Designing a Minibinder for an AraC-Family Transcriptional Regulator

The starting design is a helical minibinder of 66 residues, and the prediction gives it no reliable position on its target, an AraC-family transcriptional regulator from the Bacteroidota/Chlorobiota group.

Target sequence: MAEQTIHIKNMVCDRCIRAVQRELEQQGYAVRHIELGKATVEREQIDLPGIEALLEEQGFGLLTDRNLRLVNQVKTLIIDLIGKGDVATMNVTLSNYLAEQVGMEYAYLSHLFSTIEHLTIEKFWILQRVEKAKEWLSYDELSISEIARRLGYSSVAYLTNQFRQITGLTPAAYRKQAASDRNPLDWI

Starting binder: MEEIFRKLSKKELEEILDSWEINGGEEGTIEILQKHTGKSVKEVKKLLADFGEEEIKLIEKILKER

Structure prediction before any mutation:
């Protein structure tokens, strides 16, 4: 007996679980498993358009393979930009870059990403750059100015403000703390 | 940079302040400055190279004057 798993957005509470299960069973589907965000039904073929319409009537939505693929594409593009180490050579904003590369309007991508990942594209971008900054600060080979440039910050001030808000330390303080741990200068 | 900020609307200045507070919002500041200067992203980033607390205080002063 074949099973099909569907992913459901806006199913965020136990009451939602019961509502979704009831609606699927009323349409003749045997629900094998259901939890926040997904349901598994016993059926070789399911009427995806019909299920989507049913869910939308109740304020839910169906996550499709296309939508998941688009979000993963955005994540990959961001990781690749940072991994190449020279975001500063971009002559477009991140939003315009993503829209062009993916072939979708940024507003659509931004909404979809937030729905699936539960954080914004901008927040994801911030977190990835800060993690890379931590790595480079630990190596003590690049100036803070060079780190800012490689990560696409317009200035050291932008890097410093963002890094402090995420980590609680300025980049300089973070580097100094790492150096102090290797050289216990506090004895003097 | 003062001349540029004085040409911006109240809403645009407030957007720049909000972007600074969030840290990841320099894209919004870049877009605002591109609109009013006609410069490329790269050129606008050069204008922002010295952007910091003094520029924030200047924007707040301009908003208070209005």
């Amino acid at each position: 007996m074949a099973e099909q798993t569907i992913h459901i957005k806006n199913m965020v509470c136990d009451r939602c679980i019961r509502a979704v299960q009831r609606e699927l069973e009323q349409q003749g589907y045997a629900v094998r498993h259901i939890e926040l965000g997904k349901a598994t039904v016993e059926r070789e073929q399911i009427d995806l358009p019909g299920i989507e319409a049913l869910l939308e009537e109740q304020g839910f939505g169906l996550l499709t393979d296309r939508n998941l693929r688009l979000v993963n594409q955005v994540k990959t593009l961001i990781i690749d930009l940072i991994g190449k180490g020279d975001v500063a050579t971009m002559n477009v904003t991140l939003s315009n870059y993503l829209a062009e590369q993916v072939g979708m309007e940024y507003a659509y991508l931004s909404h979809l990403f937030s729905t699936i990942e539960h954080l914004t594209i901008e927040k994801f971008w911030i977190l990835q750059r800060v993690e890379k900054a931590k790595e480079w600060l630990s190596y003590d080979e690049l100036s803070i100015s060079e780190i800012a440039r490689r990560l696409g910050y317009s200035s050291v001030a932008y890097l410093t403000n963002q890094f402090r808000q995420i980590t609680g330390l300025t980049p300089a303080a973070y580097r100094k703390q790492a150096a102090s741990d290797r050289n216990p200068l506090d004895w003097i | 940079m003062e001349e540029i900020f004085r040409k911006l609307s109240k809403k645009e200045l407030e957007e720049i302040l909000d972007s600074w507070e969030i840290n990841g919002g320099e894209e919004g500041t870049i877009e605002i400055l591109q609109k009013h200067t006609g410069k490329s992203v790269k050129e606008v980033k050069k204008l922002l190279a010295d952007f910091g607390e003094e520029e924030i205080k200047l924007i707040e002063k301009i908003l208070k004057e209005r």

All structures and outcomes here are computed predictions, untested by experiment. Each variant adds substitutions to the parent, the best binder so far, and is compared with it.

How is the Asn23Ser + Gly25Met variant predicted to bind compared with the parent? Result: About the same. Shortening a side chain in helix 2 and adding one in the next loop leaves the binder unplaced. The starting design remains the parent.

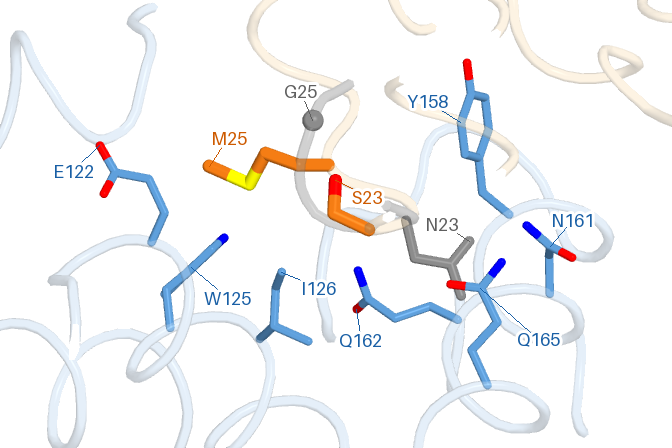
Asn23Ser + Gly25Met near target Ile126, Gln162 and Gln165, with old side chains gray, new ones orange and target residues blue. Throughout, dashed lines are the polar contacts of just the one model drawn; the text counts only contacts that most of the models share.

Will Glu26Tyr + Leu48Ser let the binder engage the target more strongly? Result: No, less strongly, the prediction says. Helix 3 trades an acid for an aromatic ring and helix 4 loses a hydrophobic side chain, but neither design docks reliably, so contacts offer no explanation.

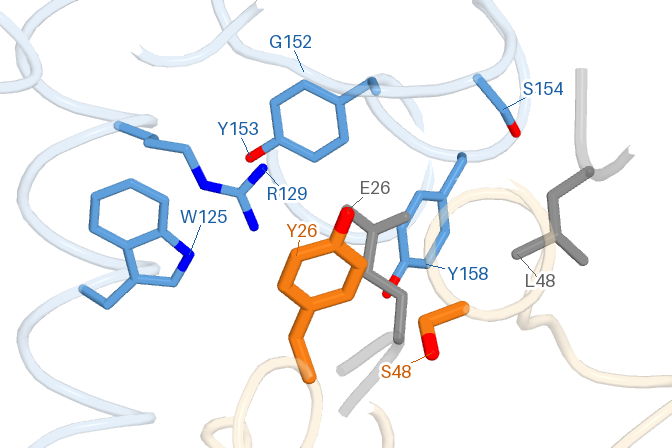
Glu26Tyr + Leu48Ser near target Ser154 and Tyr158.

What is the expected effect of Glu26Asp + Phe51His on binding? Result: It is expected to diminish binding. With a shorter acid and a more polar loop residue, the binder still has no settled position from which to read a cause.

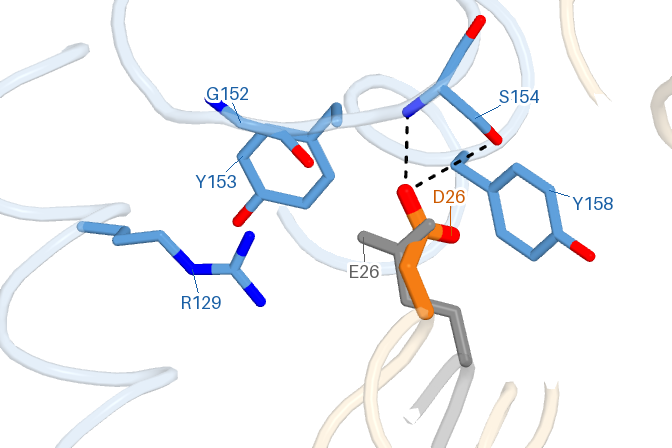
Glu26Asp near target Arg129, Ser154 and Tyr158.

Does Glu26Asp + Lys42Met outperform the parent at binding? Result: Yes, it is predicted to, and a defined interface appears. Binder Asp26 hydrogen-bonds to the side chain and backbone of target Ser154 and rests against Tyr158. Met42, in helix 4, lies against target Asn91 and bonds to it through its own backbone. Glu26Asp also featured in the previous variant, so its accompanying substitution evidently matters. This becomes the parent.

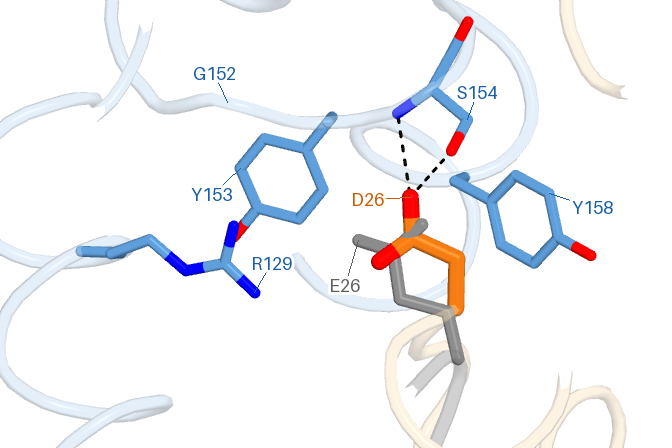
Glu26Asp near target Tyr153, Ser154 and Tyr158.

Is Asn23Gln + Glu27Asn expected to be affinity-enhancing or affinity-reducing? Result: Expected to be reducing. In the parent, Asn23 nestles against target Ile126 while its backbone bonds to Gln162 and Gln165, and Glu27 grazes Trp125. The variant cannot be placed reliably, perhaps because the longer amide fits poorly or the lost charge matters.

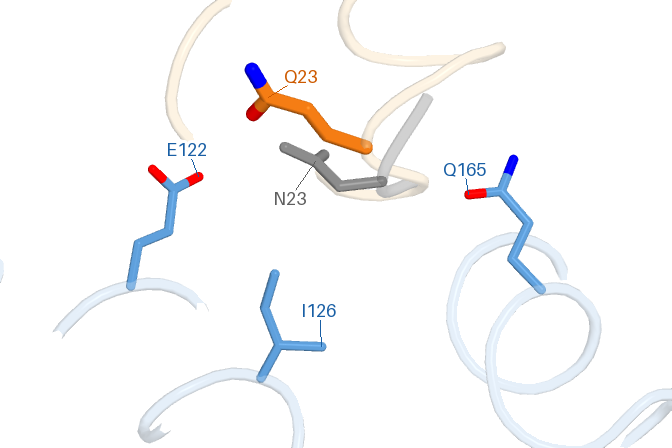
Asn23Gln near target Glu122, Ile126 and Gln165.

With Trp20Tyr + Gly24His, is binding tightened or loosened? Result: Loosened, by the look of the prediction. The parent's Trp20 covers target Ala157, Tyr158 and Asn161, and the backbone of loop residue Gly24 bonds to Gln165. Docking becomes uncertain; a smaller ring may cover less, and histidine may crowd the turn.

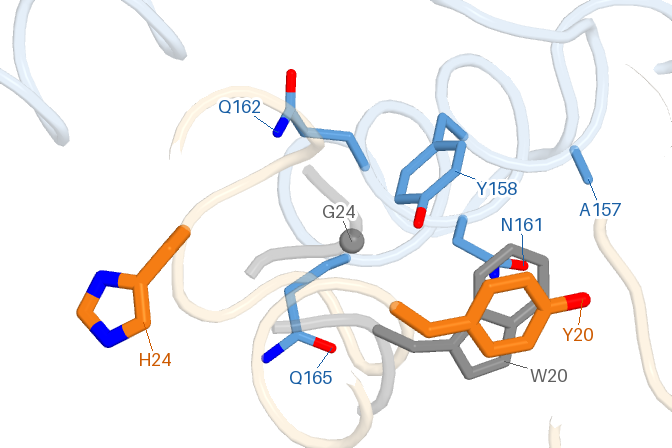
Trp20Tyr + Gly24His near target Ala157, Tyr158, Asn161 and Gln165.

How does the modelled binding of Asp26Glu + Ala49Met compare with the parent's? Result: It is weaker, and the binding position is no longer clear. Ala49 only skims target Ser154 and Ser155, whereas Asp26 bonds to Ser154. Glutamate may overshoot that partner, though the bulkier methionine could also be responsible.

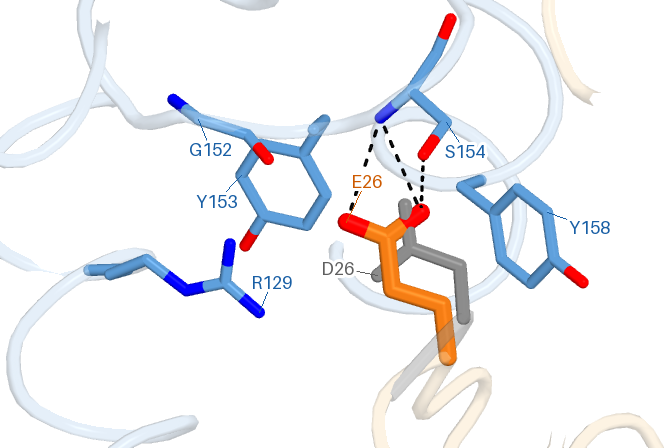
Asp26Glu near target Ser154 and Tyr158.

Will Glu27Asp + Ala49Glu strengthen engagement with the target? Result: Yes, according to the prediction. Where Glu27 only brushed target Trp125, Asp27 hydrogen-bonds to it and forms a salt bridge with Arg129, suggesting that the shorter acid positions its charge better. Glu49 stays as peripheral as alanine was, and the backbone of binder Phe51 gains a bond to target Ser155. Both substitutions are carried forward.

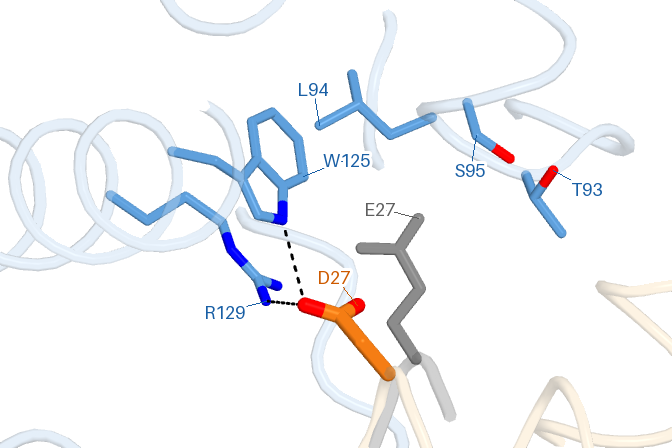
Glu27Asp near target Trp125 and Arg129.

What should Asp26Gly + Phe51Ser do to binding? Result: It is expected to diminish binding sharply. Glycine has no carboxylate to offer target Ser154, and serine lacks the ring that Phe51 lays against Tyr158. Either loss could explain why the binder no longer docks convincingly.

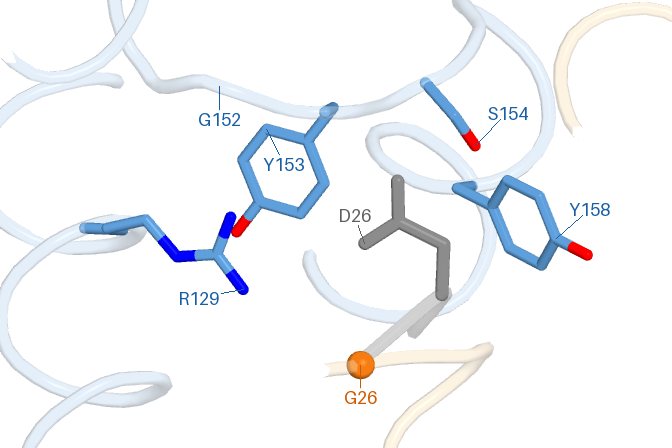
Asp26Gly near target Ser154 and Tyr158.

Does Asn23Leu + Gly24Gln outperform the parent? Result: No, its predicted binding falls far short, with no dependable placement. In the parent, Asn23 meets target Ile126, and the Gly24 backbone bonds to Asn161, Gln162 and Gln165. Glycine permits backbone angles that other residues resist, so this close approach may depend on it.

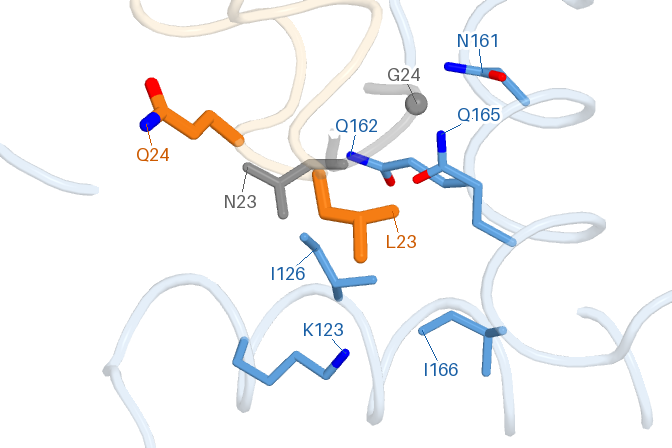
Asn23Leu + Gly24Gln near target Ile126, Asn161, Gln162 and Gln165.

Should Ile22Glu + Phe51Ile enhance or reduce affinity? Result: A large reduction is expected, and docking becomes uncertain. Ile22 hardly reaches target Gln165, while Phe51 contacts Tyr158 and Ser155. Branched isoleucine may be a poor stand-in for a flat ring, although the new acid cannot be ruled out.

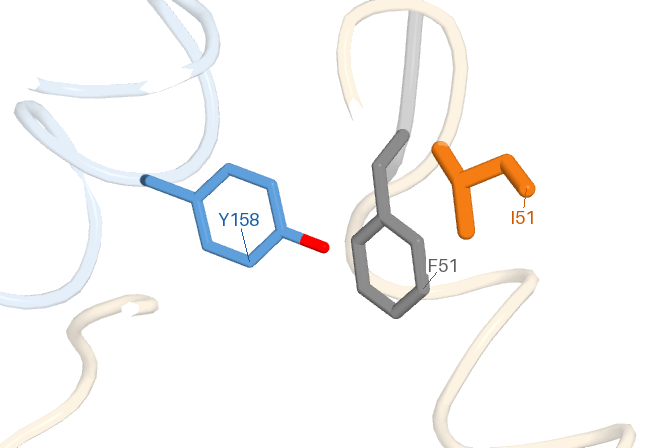
Phe51Ile near target Tyr158.

Does Ile22Lys + Ser40Ala tighten or loosen binding? Result: It tightens it, in the model. Lys22 remains at the fringe of target Gln165, and loop residue Ala40 gives up serine's hydrogen bond to Asn91, keeping only a light contact. The contacts do not explain the gain. This variant is the new parent.

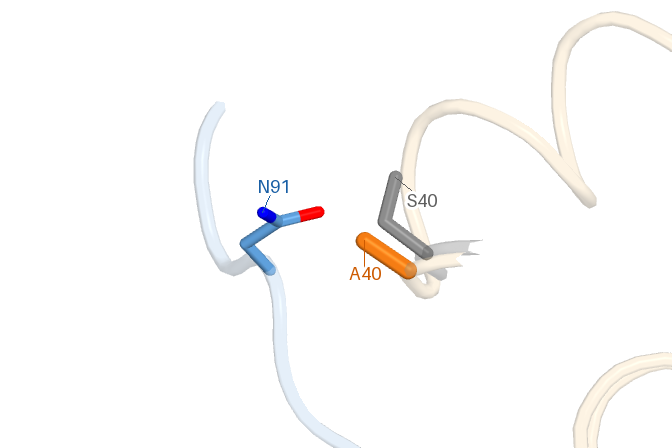
Ser40Ala near target Asn91.

How is Asp27Ser + Val41Ile predicted to bind relative to the parent? Result: Far more weakly. Ser27 loses the bonds to target Trp125 and Arg129 and merely grazes Glu122. Ile41 still lies along target Asn91, Val92 and Thr93 but lacks valine's backbone bond to Asn91, and binder Met42 loses its hold on Met90 and Asn91. A new bond from binder Thr29 to target Tyr158 apparently cannot compensate.

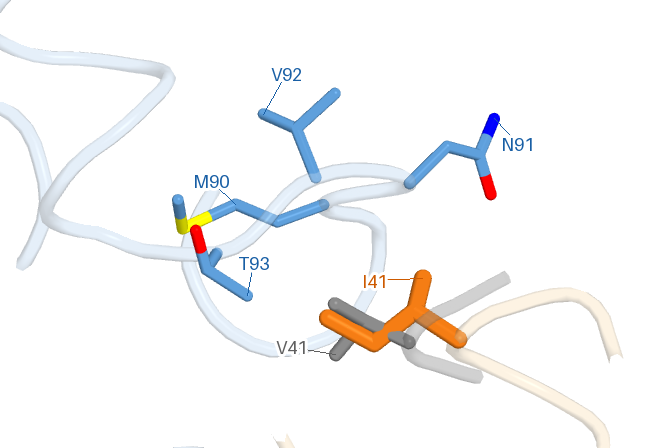
Val41Ile near target Asn91, Val92 and Thr93.

Will Val41Gly + Leu48Asn let the binder hold on more strongly? Result: No, much less strongly, the model indicates, and its placement is unresolved. Glycine removes the side chain lining the target's Asn91 to Thr93 loop, and asparagine replaces a nonpolar contact with Ser154. Both may also destabilize helix 4.

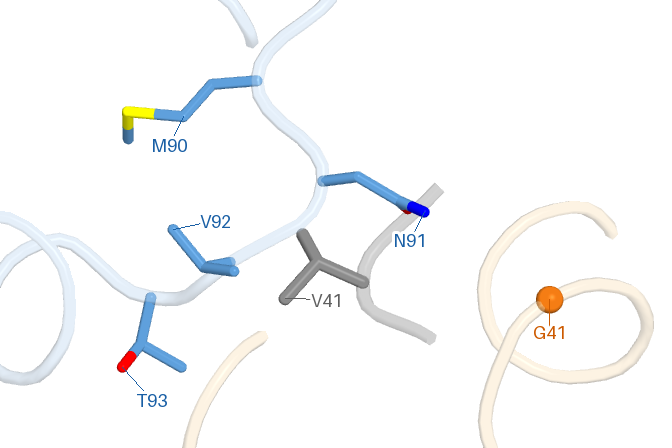
Val41Gly, laid onto the parent's pose, near target Asn91, Val92 and Thr93.

What effect on binding is expected from Gly24Val + Leu48Pro? Result: It should diminish greatly, with no reliable docking left. Valine may strain the turn where Gly24 bonds to target Asn161. Proline, which disrupts helices, replaces the leucine resting on target Ser154, so either could be the cause.

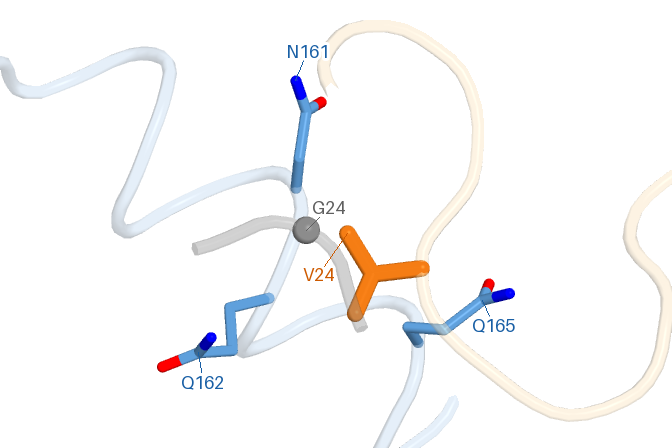
Gly24Val near target Asn161, Gln162 and Gln165.

Does Asp26Ile outperform the parent? Result: No, it is predicted to underperform by a wide margin, and the binder loses its defined position. This substitution stands alone, so the effect belongs to position 26. Isoleucine cannot accept hydrogen bonds from target Ser154 through its side chain, suggesting that these bonds help anchor the interface.

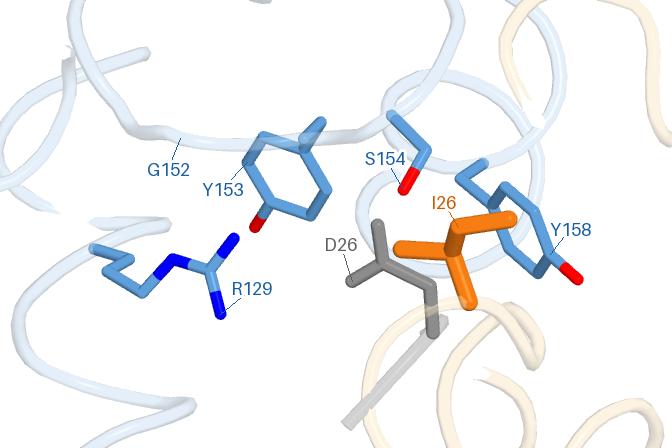
Asp26Ile, laid onto the parent's pose, near target Ser154 and Tyr158.

Is Leu48Ile likely to be affinity-enhancing or affinity-reducing? Result: Expected to be reducing. Both side chains sit against target Ser154, and binder Thr29 even gains a bond to Tyr158, so the contacts leave the decline unexplained. Isoleucine's branching next to the backbone may suit the helix less well.

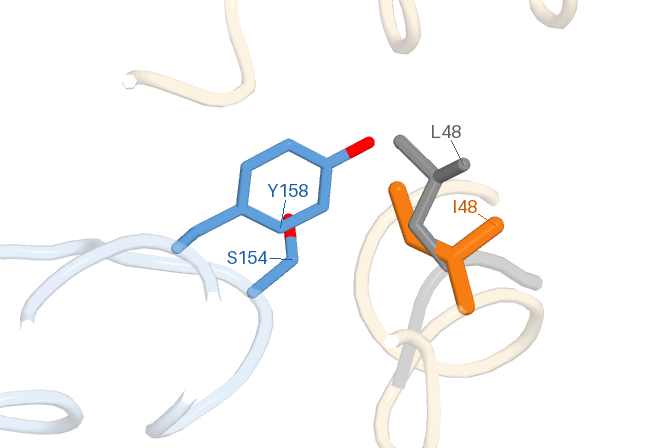
Leu48Ile near target Ser154 and Tyr158.

With Gln34Met, is binding tightened or loosened? Result: Tightened, going by the prediction. Gln34, in helix 3, scarcely reaches target Thr93, whereas Met34 settles against it. A flexible nonpolar side chain plausibly suits threonine's methyl group better than an amide does. The substitution is kept.

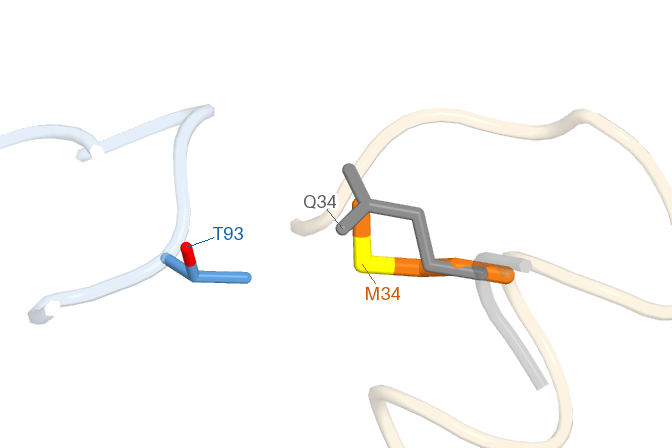
Gln34Met near target Thr93.

The best design carries Ile22Lys + Glu26Asp + Glu27Asp + Gln34Met + Ser40Ala + Lys42Met + Ala49Glu. It is predicted to bind far better than the starting design, through a confidently modelled interface.

Final binder: MEEIFRKLSKKELEEILDSWEKNGGDDGTIEILMKHTGKAVMEVKKLLEDFGEEEIKLIEKILKER

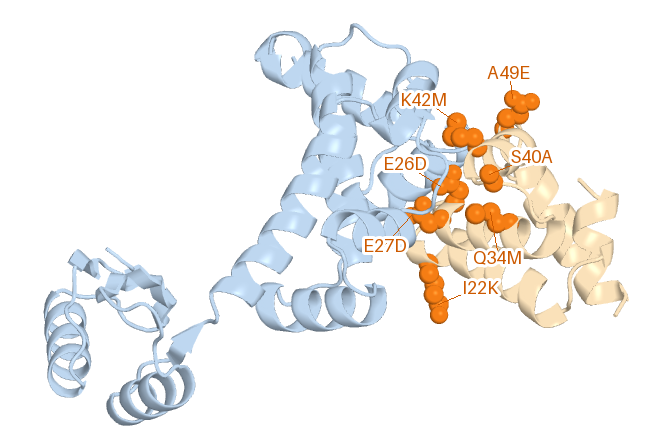
The final complex, with the target pale blue, the binder pale orange and side chains that differ from the start as orange spheres.

For this target, the predictions favor short acids at binder positions 26 and 27, the first bonding to target Ser154 and the second to Trp125 and Arg129. They favor aromatic rings at binder positions 20 and 51, tryptophan and phenylalanine, against target Tyr158. Binder Asn23 and Gly24 bring the backbone close to target Gln162 and Gln165.

Along the target's stretch from Ala88 to Thr93, the predictions favor nonpolar side chains: binder Met34, Val41 and Met42. Binder Leu48 and Lys45 flank target Ser154, with the lysine also bonding to the backbone of Gly152.

The clearest things to avoid are isoleucine at binder positions 26 and 48, each tried alone. Variants that replace Asn23, Gly24, the aromatic rings, Asp27 or Val41 in a docked parent are also predicted to bind more weakly, although those substitutions come in pairs and their individual effects remain uncertain.